# Side-chain changes in an antibody Fv directed at a Weissella universal stress protein

The site on this Weissella universal stress protein posed a mixed chemical problem. Glutamate-rich helices lay beside aromatic side chains and a short strand, so a binder had to cover nonpolar surface without leaving charged groups buried and unpaired.

Target sequence: MVEAKHFKHVLAAVDDSELGQLALVNAIHQAQEDGSKLTILSVFEADQMNVFDYFSKEKNAAAREDVEQALERYRQVAVDAGVPNIETLLSEGEPGEVIVKDVIPSINPDMVVIGSHSQKGAEKYFGSQSSYVANNAPITVMIVR

Starting Fv: VH: QVQLQESGPGLVKPSETLSLTCTVSGFSLGLFDLHWVRQAPGKGLEWLGVISKSGLTKYNTPFTSRLTISVDTSKNQFSLKLSSVTAADTAVYYCARENVSALAHWGQGTLVTVSS VL: EIVLTQSPDFQSVTPKEKVTITCRASQSIHRSLHWYQQKPDQSPKLLIKHAKTLESGIPSRFSGSGSGTDFTLTINSLEAEDAATYYCQQDYKWPLTFGQGTKLEIK

HC and LC denote the binder's heavy and light chains, each numbered sequentially rather than by an antibody convention. All structures, and every gain, loss or tie in binding, were computed rather than measured.

## 1. HC L31F

The first design placed phenylalanine at HC L31, a CDR-H1 residue with no consistent target contact. Predicted affinity decreased relative to the starting Fv, which remained the current lead. The variant could not be placed reliably on the target, so no contacts were available to explain the loss.

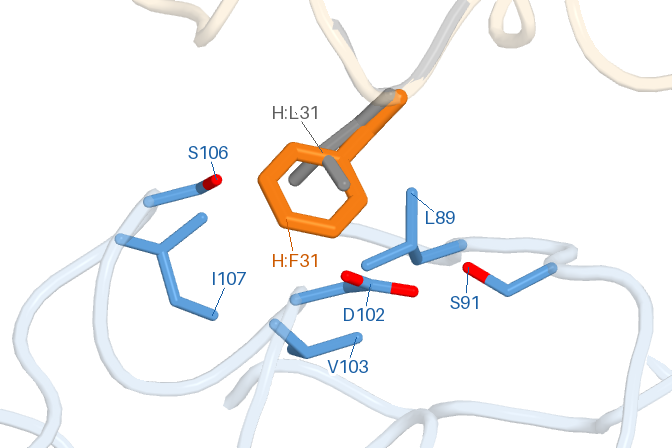
HC L31F is overlaid on the earlier pose, with the old side chain gray, the new one orange and target residues, including L89, V103 and S106, blue. Only one of the repeated predictions is pictured each time, with dashes for its possible hydrogen bonds; the description keeps to bonds found in a majority of the models.

## 2. HC K58Y

HC K58Y replaced a CDR-H2 lysine that had no regular partner on the target. In the calculations, the change appeared to compromise binding, and it was dropped. The binding geometry was uncertain, leaving it open whether the lost charge or the added ring mattered.

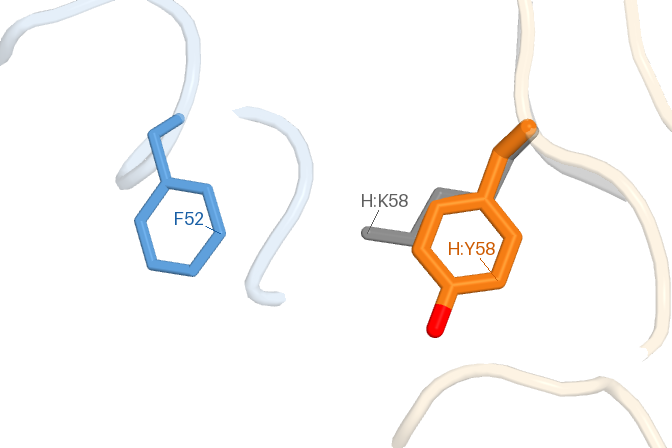
HC K58Y is superimposed on the earlier pose with target F52.

## 3. HC V100L

HC V100L lengthened a CDR-H3 side chain that rested against target L90. In the modeled complex this was an affinity-reducing change, and the starting Fv stayed in place. No dependable pose emerged to show why so conservative a replacement was unfavorable.

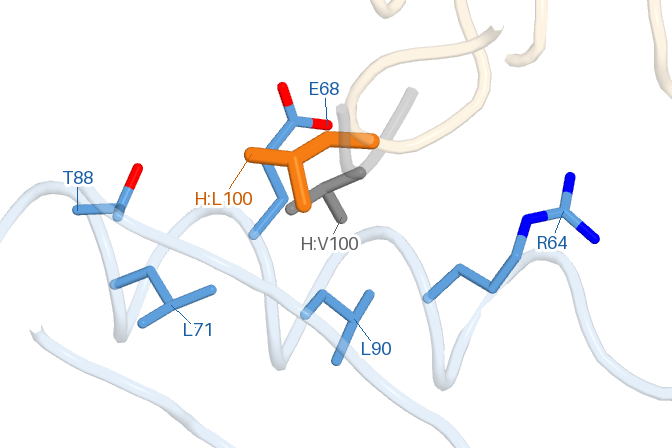
HC V100L is shown with target E68, L71 and L90.

## 4. LC H30I

LC H30I put isoleucine in place of a CDR-L1 histidine that only grazed target E65. When the change was modeled, the complex was stabilized, and this design became the current lead. The isoleucine made no persistent contact, but the binder shifted and LC D91 ceased to pack against target K57. The gain may have come from that repositioning, since local contacts did not account for it.

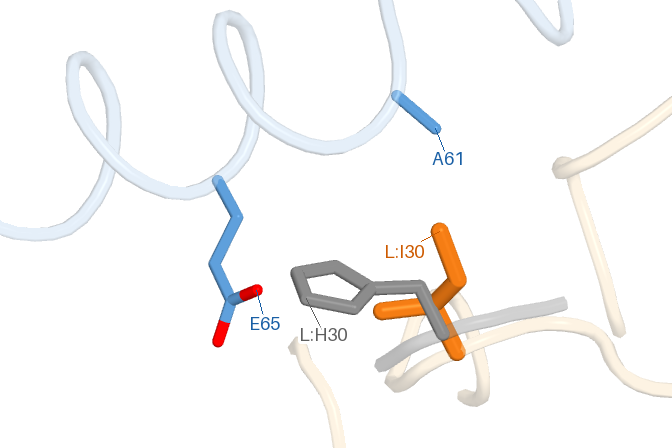
LC H30I is shown with target A61 and E65.

## 5. HC V100L with LC H30I

HC V100L was repeated on the current lead, where the valine touched target E68 as well as L90. The binder bearing it was predicted to outperform that lead, and the change was kept.

The pose moved again, and leucine lay against target E68 and L71 on the helix. HC S101 gained a hydrogen bond to target E68, while LC K49 lost its packing and salt bridge with that glutamate. The opposite outcomes of designs 3 and 5 suggested that the longer side chain suited the arrangement reached with LC H30I but not the original one.

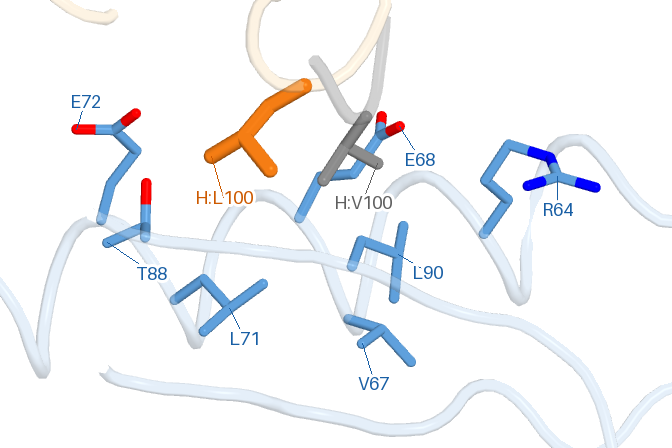
HC V100L is shown with target E68, L71, E72 and L90.

## 6. HC S52D

HC S52D introduced a carboxylate at a CDR-H2 serine that lacked a sustained target contact. Computed affinity fell sharply against the current lead, so serine was retained. No credible pose was obtained. The cost of placing a charge near an acidic target surface was a possible but unconfirmed cause.

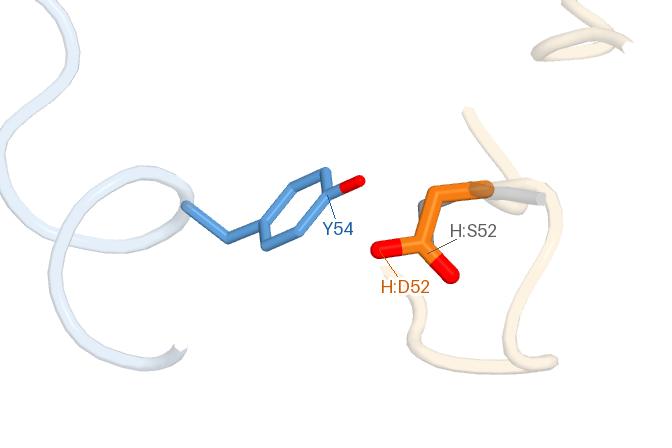
HC S52D is overlaid on the earlier pose with target Y54.

## 7. LC W94F

LC W94F altered a CDR-L3 tryptophan that hydrogen-bonded to the backbone of target Y54 and leaned on target K57. The change appeared to compromise predicted binding severely and was discarded. The variant had no well-defined placement. Phenylalanine lacks the indole NH and has a smaller ring surface, and either deficit could have contributed.

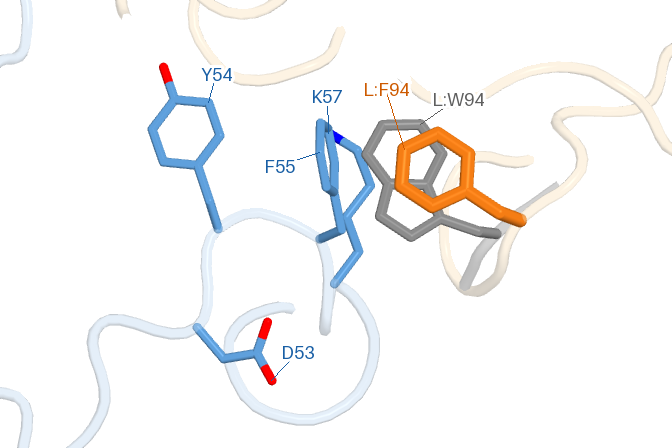
LC W94F is shown with target Y54, F55 and K57.

## 8. LC T53K

LC T53K placed lysine at a CDR-L2 threonine that contacted target E72. This was computed to be an affinity-reducing change and was not carried forward. Lysine still touched target E72 but formed no salt bridge, and HC S101 gained a backbone hydrogen bond with target E68. The contacts did not clearly explain the loss, although partly desolvating an unpaired charge may have been costly.

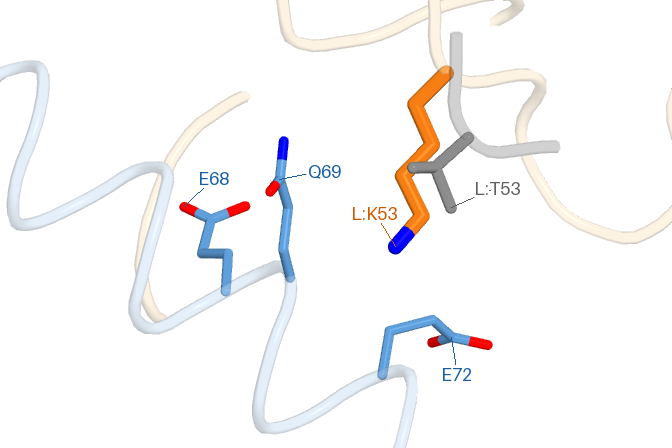
LC T53K is shown with target E68, Q69 and E72.

## 9. LC Y92I

LC Y92I replaced a CDR-L3 tyrosine that packed against target E58 and A61 and shared a backbone-to-backbone hydrogen bond with that glutamate. When it was modeled, the complex was strongly destabilized, and tyrosine stayed. The pose was unresolved. A β-branched residue may have both removed the ring's packing and disturbed the loop shape needed for the backbone bond.

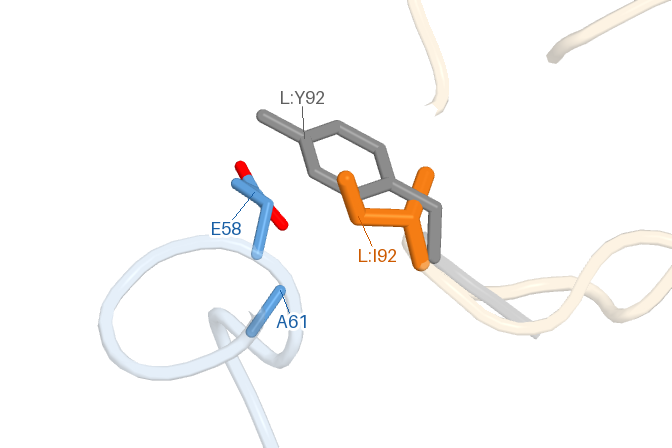
LC Y92I is superimposed on the earlier pose with target E58 and A61.

## 10. HC N99Q

HC N99Q added a methylene to a CDR-H3 asparagine in marginal contact with target T88. The binder bearing it was predicted to perform much like the current lead, which was retained.

In a shifted pose, glutamine hydrogen-bonded to the backbone of target T88 and L90 and packed against target L89 and L90. HC D33 gained a hydrogen bond to target Y54, HC K53 met target F52, and HC L100 met target V51. However, HC L100 left target L71, and HC S101 lost its bond to target E68. The gains and losses plausibly canceled.

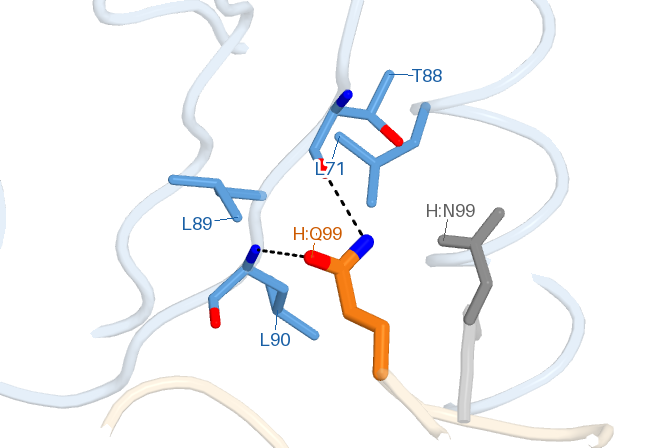
HC N99Q is shown with target T88, L89 and L90, with the earlier binder overlaid on the new pose.

## 11. HC K58V

HC K58V shortened the CDR-H2 lysine, which by this stage lay against target Y54. Predicted affinity increased, and the design became the current lead.

Valine contacted both target Y54 and F55. HC D33 gained a hydrogen bond to target Y54, while LC H50 lost its packing against target E68. A compact nonpolar group probably suited the aromatic pair better than a long charged one. The tyrosine of design 2 may have been too bulky, though it was tested on a different background.

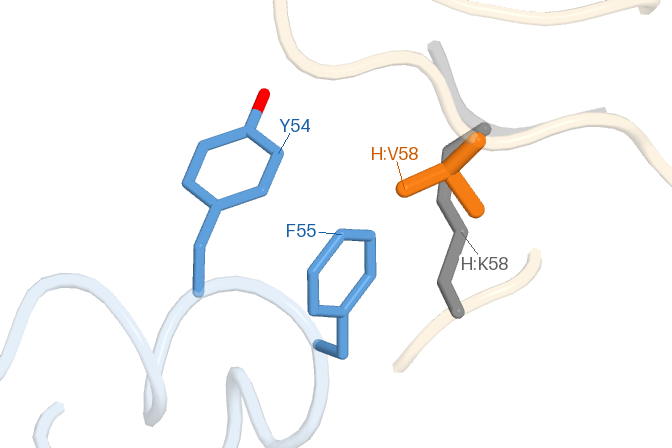
HC K58V is shown with target Y54 and F55.

## 12. HC N99H

HC N99H put histidine at the CDR-H3 asparagine, which still only brushed target T88. In the calculations, the change appeared to boost binding, and it joined the current lead.

Histidine hydrogen-bonded to both the backbone and side chain of target T88. LC H50 regained its packing against target E68 and LC D91 formed a salt bridge with target K57, while HC L100 lost a contact with target E72. Unlike glutamine, the ring seemed to engage the strand without displacing the binder, which may explain their different outcomes.

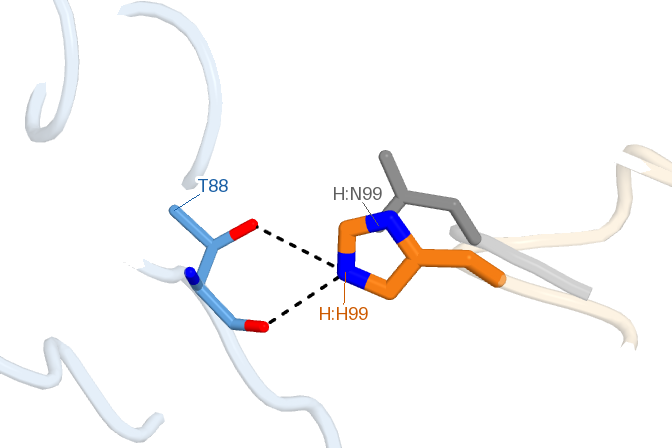
HC N99H is shown with target T88.

## 13. HC S28I

HC S28I replaced a CDR-H1 serine that touched and hydrogen-bonded to target S106. In the modeled complex this was a strongly affinity-reducing change, and it was rejected. Isoleucine preserved the contact but not the hydrogen bond, suggesting that a small hydroxyl was worth more here than added nonpolar surface.

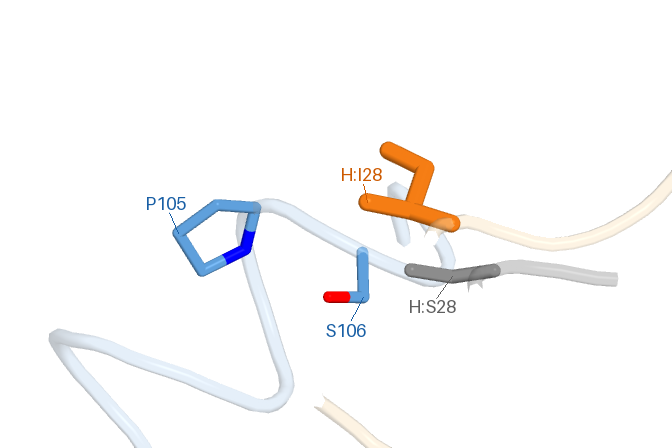
HC S28I is shown with target P105 and S106.

## 14. HC L31Y

HC L31Y enlarged the CDR-H1 leucine, now seated against target L89, V103 and S106. When the change was modeled, the complex was greatly destabilized, and the current lead stood. No trustworthy pose resulted. Together with HC L31F, this suggested that aromatic rings fitted poorly here, although no clash was established.

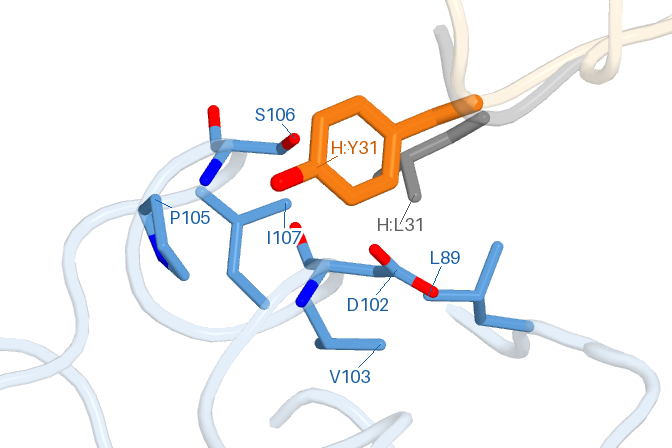
HC L31Y is overlaid on the earlier pose with target L89, V103 and S106.

## Final design and site preferences

The best binder was design 12, which combined HC K58V/N99H/V100L with LC H30I and was predicted to bind far better than the starting Fv.

Final Fv: VH: QVQLQESGPGLVKPSETLSLTCTVSGFSLGLFDLHWVRQAPGKGLEWLGVISKSGLTVYNTPFTSRLTISVDTSKNQFSLKLSSVTAADTAVYYCAREHLSALAHWGQGTLVTVSS VL: EIVLTQSPDFQSVTPKEKVTITCRASQSIIRSLHWYQQKPDQSPKLLIKHAKTLESGIPSRFSGSGSGTDFTLTINSLEAEDAATYYCQQDYKWPLTFGQGTKLEIK

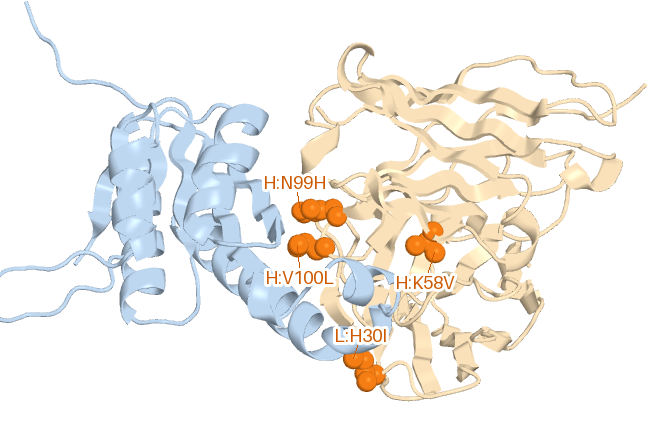
The final complex is shown with the target pale blue, the binder pale orange and side chains that differ from the start as orange spheres.

Around target Y54 and F55, the predictions favored nonpolar cover from a compact valine at HC 58 and tryptophan at LC 94, which also bonded to the target backbone. HC L56 and a hydrogen bond from HC D33 completed that patch. Along the acidic helix, they favored tyrosine at LC 92, isoleucine at LC 30, which ultimately rested on target A61 and A62, and leucine at HC 100 once that isoleucine was present. Histidine at HC 99 suited target T88, while serine at HC 28 and leucine at HC 31 suited the surface around target S106.

The final model also paired LC R31, LC K49, LC D91 and HC K53 in salt bridges with target E65, E72, K57 and E92, respectively, although none of these binder positions was varied. The predictions disfavored aromatic rings at HC 31, aspartate at HC 52, lysine at LC 53, isoleucine at HC 28 or LC 92, phenylalanine at LC 94 and, on the starting background, tyrosine at HC 58. Overall, they favored closely fitted nonpolar side chains and hydrogen bonds that could form without sacrificing existing ones.